Editing an antibody Fv against urease subunit gamma

The target was urease subunit gamma from Prochlorococcus marinus: MHLSPQEKDKLLIFSAALLAERRLSRGLKLNYPETIAFLSFQVLEGARDGKSVSQLMSEGTTWLSKSQVMEGIPEMVDEVQIEAVFPDGTKLVTIHNPIN

The starting Fv, with VH and VL each numbered sequentially, was: VH: QVQLVQSGAEVKKPGASVKVSCKASGYTFTKAFIHWVRQAPGQGLEWVGWINIKKGRPFYAQKFRGRVTMTRDTSISTAYMELSRLRSDDTAVYYCARLGHQIHPLRKGLAPWGRGTLVTVSS VL: QAVLTQPPSVSGAPGQRVTISCTGSSSNSGFSPYIHWYQQLPGTAPKLLIYENNKRASGVPDRFSGSKSGTSASLAITGLQAEDEADYYCQSWDFNLNTWVFGGGTQLTVL

This is the structural model for those sequences.
């Protein structure tokens, strides 16, 4: 299978986010890399779904609660940045204070 | 220059509490974490916890939970660590250290460090 | 328990090269891929030496270098000088225990 570097990166984020989702469904709290992967994946999928950068920045503060992550993680993750492909090009999405 | 200035040495009896201060200058205080790290005489470095200055929210190493409180006062750019129910094995130099607020907080090390505050616990 | 293992001591003559290892526990723990190194001269506070495995902090001479391969990191000091006599600590974050971890420290003696 021949994939571009960008396609390979997207598949890695997707695989990590699936693991994070399975752990959440088992009642486990996410650690740091699981939290980053989950939030990053939601941005990538939202961009493909046609959501705007401003929609994703607003919605991104609602995707995870403090109870879904390990203690200390909300304080570690002041923001998440991910480049996502939108219909009109690649844009940087920054989710500020994503876990409340 | 970025500086962290700590309060002076303390001598305490077992069962007492101590509160160490760490005054920051030369950077935007709310854009960083302050870590607290201790070193018993002749021993290595031991992480006590950190505080997200912007949020005012601490996270403590498990060993110190229930005995340590980390706070800050943004109006005077000062962080505090209070350790209660002191024991003789709490005798150590207590350092504050800055972690710059970044998108990837794990990619940066601690700089600068305060000079340390010696806390001696003796009967 | 998260452990970063360092040799307790290393030594070298002036002008020689020494290395200090820092290895994650055999648990193959979830340590962050980023290792930081600190120098502590006698009677002083620690000073950041290397961050993000191989980046020198401001003012650190280029005879100090860091590298990482798998779960093992290394600090190298070339052209060893008397003022390099100090304790050296590695540091990382353990994702599973959700905590910062320092190595046990390595005492460098310059002969």

All structures and outcomes here were computed from predicted binding interfaces, and none was measured.

Swapped into the starting design, VL F95V left predicted binding about the same. The phenylalanine in CDR-L3 had rested against target Y32 and P33, whereas the smaller valine reached only P33. The contact with Y32 therefore seemed dispensable, and the starting Fv remained the working design.

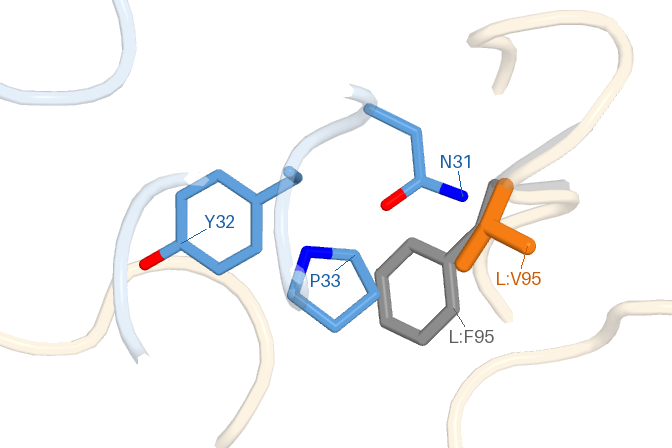
VL F95V is shown near target N31, Y32 and P33, with the old side chain gray, the new one orange and target residues blue. Only one of the repeated predictions is pictured each time, with dashes for its possible hydrogen bonds; only those that persist from model to model count as bonds in the text.

VL F95I + VL N98K amounted to a large predicted setback. In CDR-L3, VL F95 had touched target Y32 and P33, while VL N98 had lain against target M70 and hydrogen-bonded to the E71 backbone. The candidate could not be placed reliably on the target. Since valine had been tolerated at VL 95, suspicion fell on the lysine, though neither edit was tested alone.

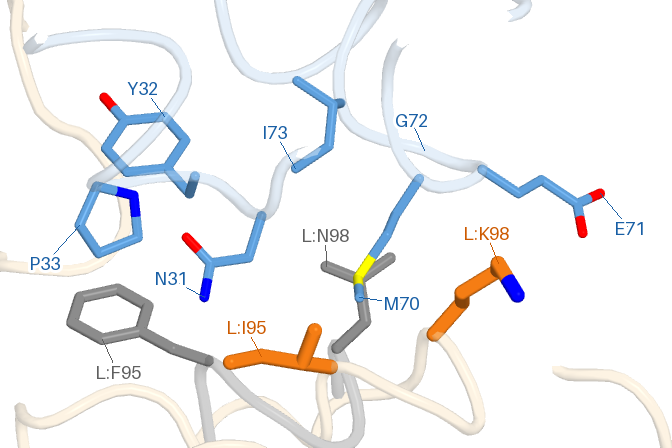
VL F95I + VL N98K are shown with target N31, Y32, P33 and M70 to I73.

With VH R57H in place, predicted binding was about the same as for the working design. The CDR-H2 arginine had formed a salt bridge with target E75 but also sat near the positive target K66. Histidine hydrogen-bonded to E75 and still leaned against it, so relief from repulsion may have offset the lost salt bridge. Arginine stayed.

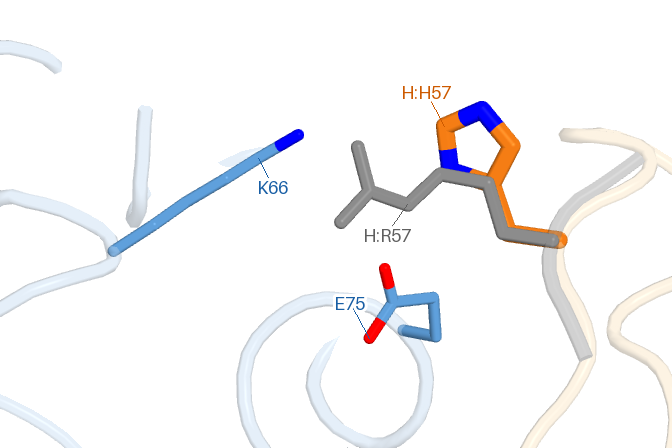
VH R57H is shown with target K66 and E75.

With VH H101L, the candidate ranked above the working design in predicted binding, and the edit was kept. The CDR-H3 histidine had only grazed target D78, and leucine made no consistent contact, so the benefit may have been indirect. VH W50 gained packing against target G72 and E75, the salt bridge to target D78 passed from VH K55 to VH K54, and VH N52 lost its hydrogen bond to that aspartate.

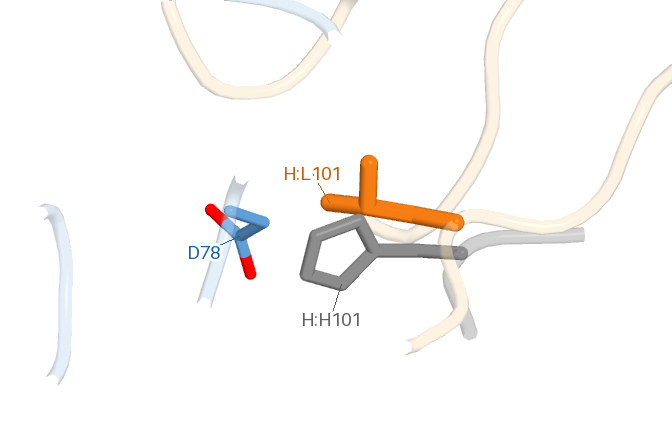
VH H101L is shown with target D78.

For the VH I103L candidate, the interface was predicted to bind much as before. Leucine preserved this CDR-H3 position's packing against target E79 and Q81 and also reached V80. One branched hydrocarbon apparently served as well as another along this strand, and isoleucine stayed.

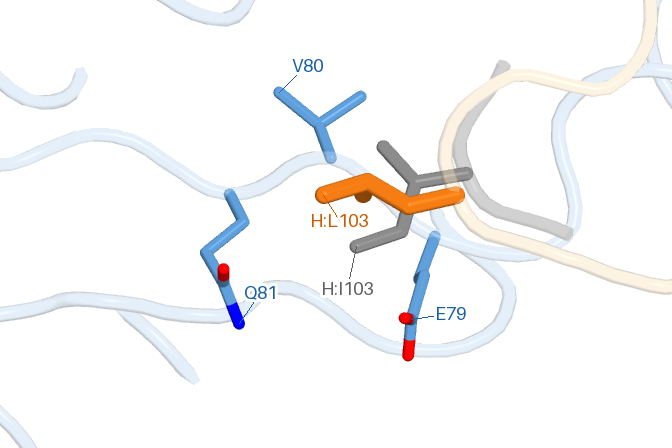
VH I103L is shown with target E79, V80 and Q81.

Introduced into the working design, VH I103S did not appreciably alter predicted binding. Serine exchanged the packing against target E79 and Q81 for a hydrogen bond to Q81, suggesting that a small polar group could stand in for hydrophobic bulk here. The edit was not kept.

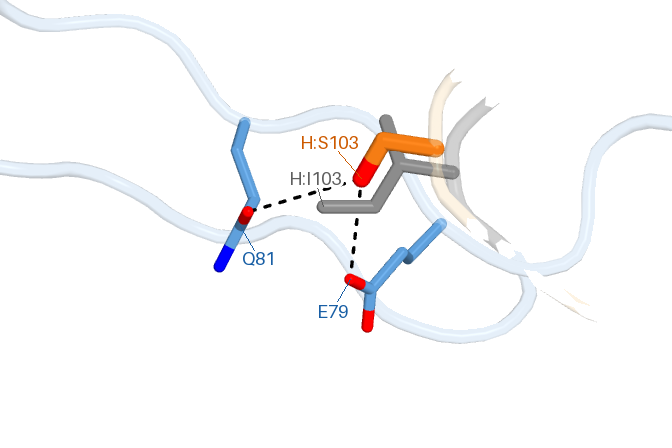
VH I103S is shown with target E79 and Q81.

The prediction for VH H104F was a setback. This CDR-H3 histidine had just brushed target Y32. Phenylalanine found no lasting contact, and VH N52 lost its packing against target E75. The larger, nonpolar ring may have disturbed the neighbouring loops, though the contacts gave no clear cause.

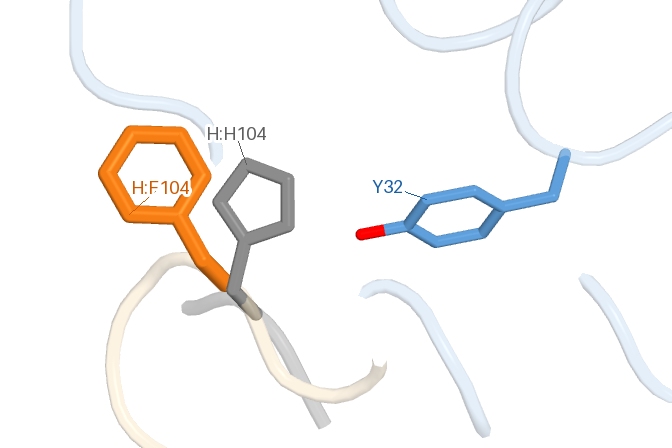
VH H104F is shown with target Y32.

With VH W50S in place, modelled binding was weaker than for the working design. The CDR-H2 tryptophan had spanned target G72, E75 and M76, and serine held none of them. VH F33 picked up contact with target M76, but that apparently could not replace the broad indole ring.

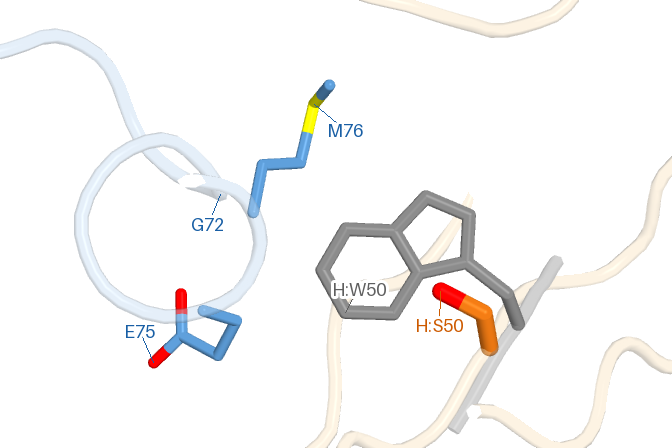
VH W50S is shown with target G72, E75 and M76.

With VL S32G + VL N98L, the candidate ranked far below the working design in predicted binding, and its placement on the target was uncertain. VL S32 in CDR-L1 had made no stable contact, whereas VL N98 had supplied a hydrogen bond to the target E71 backbone that a leucine side chain cannot make. This again implicated the asparagine, although glycine could also have loosened CDR-L1.

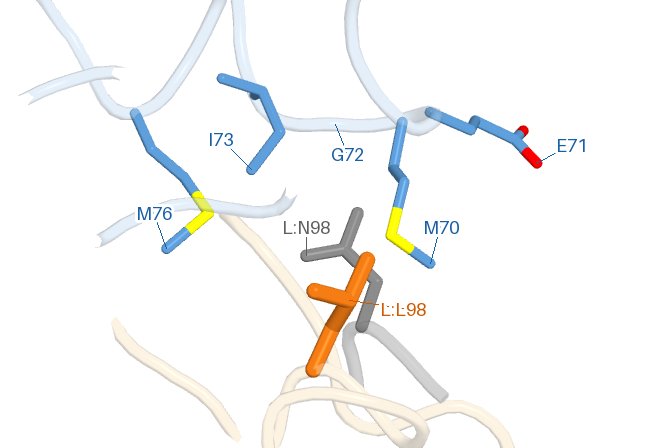
VL N98L is shown with target M70 to I73 and M76.

For the VH Q102G + VL F95Y candidate, the interface was predicted to bind better, and both edits were carried forward. The CDR-H3 glutamine had lacked a regular partner, while glycine lightly touched target D78 and E79. Tyrosine preserved the aromatic packing against target Y32 and P33. Elsewhere, VH F33 gained target M76 and VH W50 lost target G72. Neither edit could be credited alone.

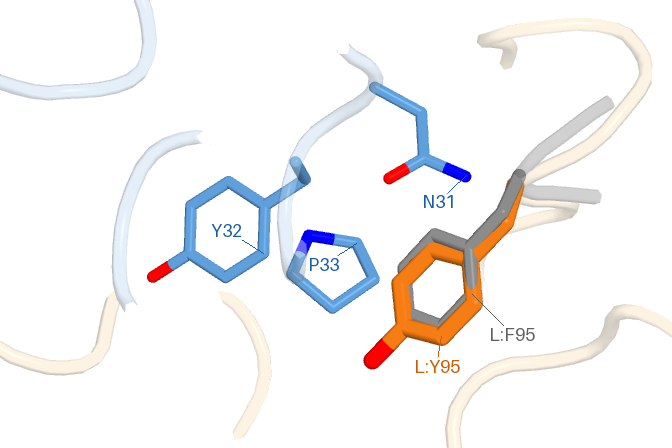
VL F95Y is shown with target N31, Y32 and P33.

Swapped into the working design, VH N52F + VH F59N severely impaired predicted binding. In CDR-H2, VH N52 had hydrogen-bonded to the target E75 backbone, and VH F59 had covered target E71 and G72. No dependable binding geometry emerged. Putting a ring in a polar site while removing one from a packing site could have hurt at either position.

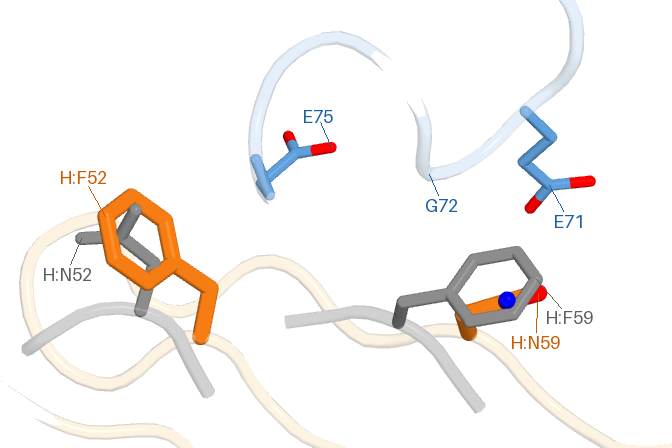
VH N52F + VH F59N are shown with target E71, G72 and E75.

VH I103E came out as a computed setback. Glutamate still lay against target Q81 but lost contact with E79. Serine had given up that contact without penalty, so the likelier cause was a negative charge placed beside the acidic E79.

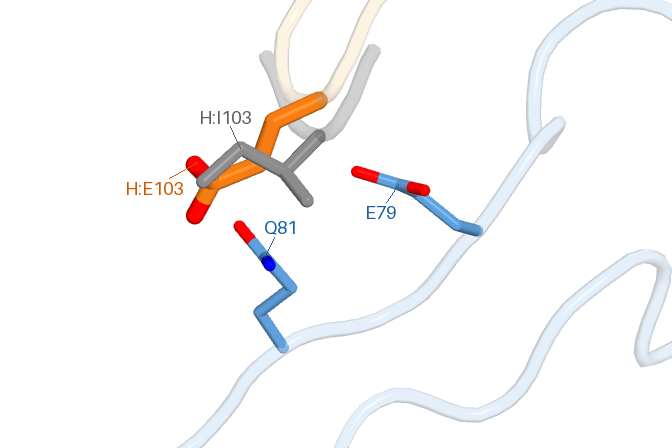
VH I103E is shown with target E79 and Q81.

With VH F59S in place, binding was expected to be weaker than for the working design. Phenylalanine had covered target E71 and G72, while serine only skimmed G72. Glycine leaves the backbone exposed, and a flat ring probably suited this stretch of target loop better.

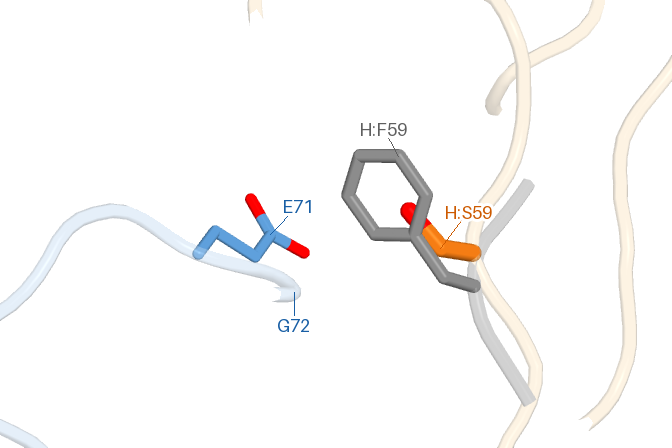
VH F59S is shown with target E71 and G72.

With VH W50Y + VH K54R, the candidate ranked alongside the working design in predicted binding. Tyrosine retained tryptophan's contact with target M76, touched E75 and hydrogen-bonded to the backbones of G72 and M76. Arginine, also in CDR-H2, maintained lysine's salt bridge with target D78. The added hydrogen bonds brought no evident net gain, and neither edit was kept.

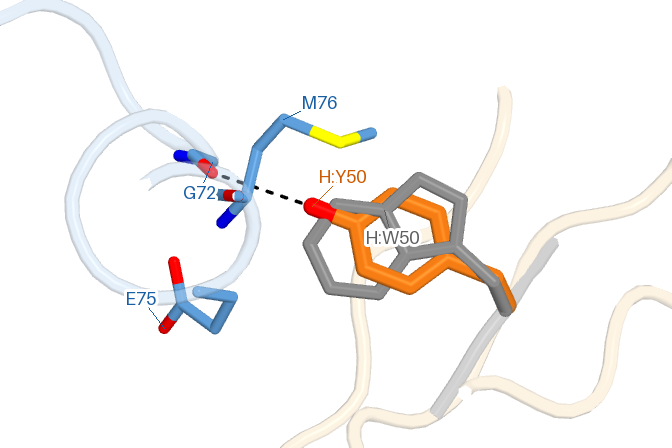
VH W50Y is shown with target G72, E75 and M76.

For the VH P105I candidate, the modelled interface bound better, and it became the working design. The CDR-H3 proline had touched target Y32, while isoleucine reached both Y32 and M76. VH L106 gave up target M76, and VH W50 regained target G72. The larger branched side chain plausibly fitted this hydrophobic patch more fully.

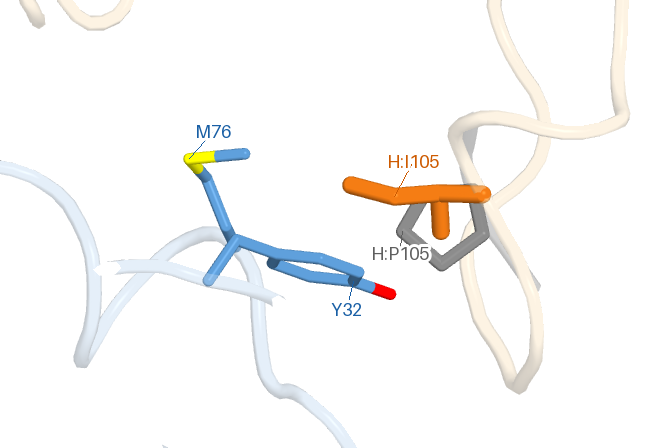
VH P105I is shown with target Y32 and M76.

Placed in the working design, VH F59R sharply weakened predicted binding. Arginine made only glancing contact with target E71 and G72, where the ring had rested, and VH W50 lost target G72 and E75. No salt bridge formed between this arginine and E71, suggesting that the site needed flat packing more than an opposite charge.

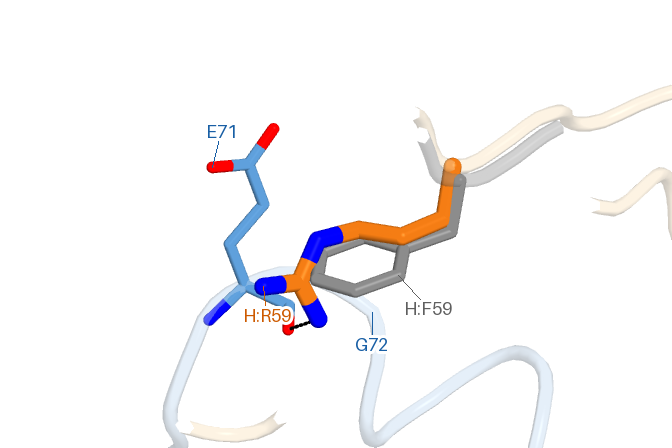
VH F59R is shown with target E71 and G72.

VL W93M was a predicted improvement and was kept. Methionine, like the CDR-L3 tryptophan before it, lay against target M76, and VL W100 now reached that residue too. A slimmer, flexible side chain may have let the loop settle more closely around it.

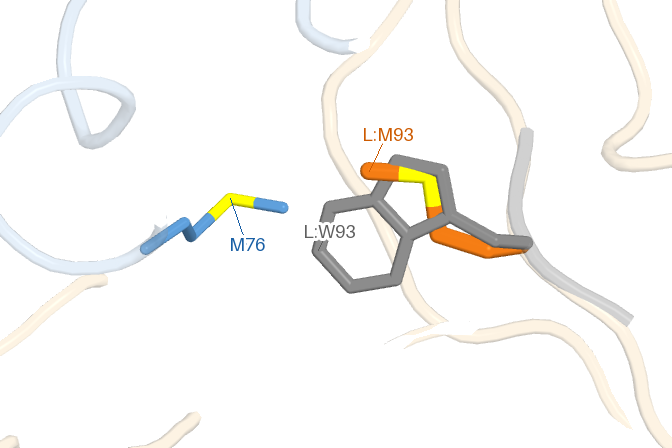
VL W93M is shown with target M76.

The best design combined VH H101L + VH Q102G + VH P105I + VL W93M + VL F95Y. It ranked far above the start in predicted binding, with a confidently modelled interface.

Its sequence was: VH: QVQLVQSGAEVKKPGASVKVSCKASGYTFTKAFIHWVRQAPGQGLEWVGWINIKKGRPFYAQKFRGRVTMTRDTSISTAYMELSRLRSDDTAVYYCARLGLGIHILRKGLAPWGRGTLVTVSS VL: QAVLTQPPSVSGAPGQRVTISCTGSSSNSGFSPYIHWYQQLPGTAPKLLIYENNKRASGVPDRFSGSKSGTSASLAITGLQAEDEADYYCQSMDYNLNTWVFGGGTQLTVL

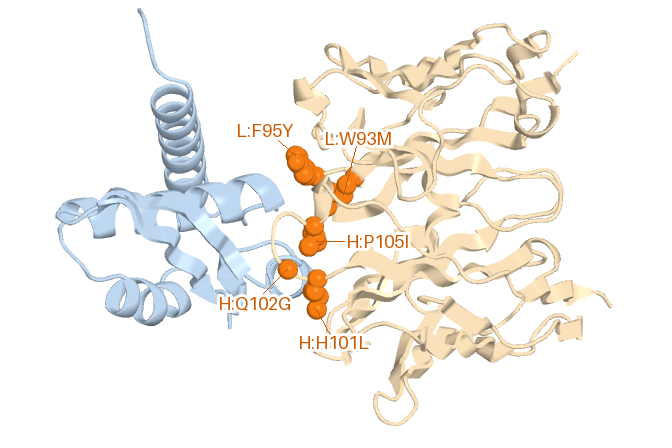
The final complex is shown with the target pale blue, the binder pale orange and side chains that differ from the start as orange spheres.

Overall, the predictions favored hydrophobic side chains gathered around target M76 and Y32. These included isoleucine at VH 105 and methionine at VL 93, supported by VH F33, VH L106 and VL W100. They favored aromatic rings at VH 50 and VH 59 over target E71, G72, E75 and M76, and leucine at VH 101, which ended up against target D78. VH G102 and VL Y95 were supported only as a pair.

Around that core, the preferred design met target D78, E75 and E71 with the positive charges of VH K54, VH R57 and VH R65, respectively, although histidine also served at VH 57. VH N52, VH K55 and VL N98 hydrogen-bonded to the target backbone. There was room for variety at VL 95, which tolerated valine, and at VH 103, which tolerated leucine or serine.

The predictions argued against serine at VH 50, serine or arginine at VH 59, a negative charge at VH 103 and phenylalanine at VH 104. Replacing VH N52 or VL N98 also looked risky, though that evidence came only from paired edits.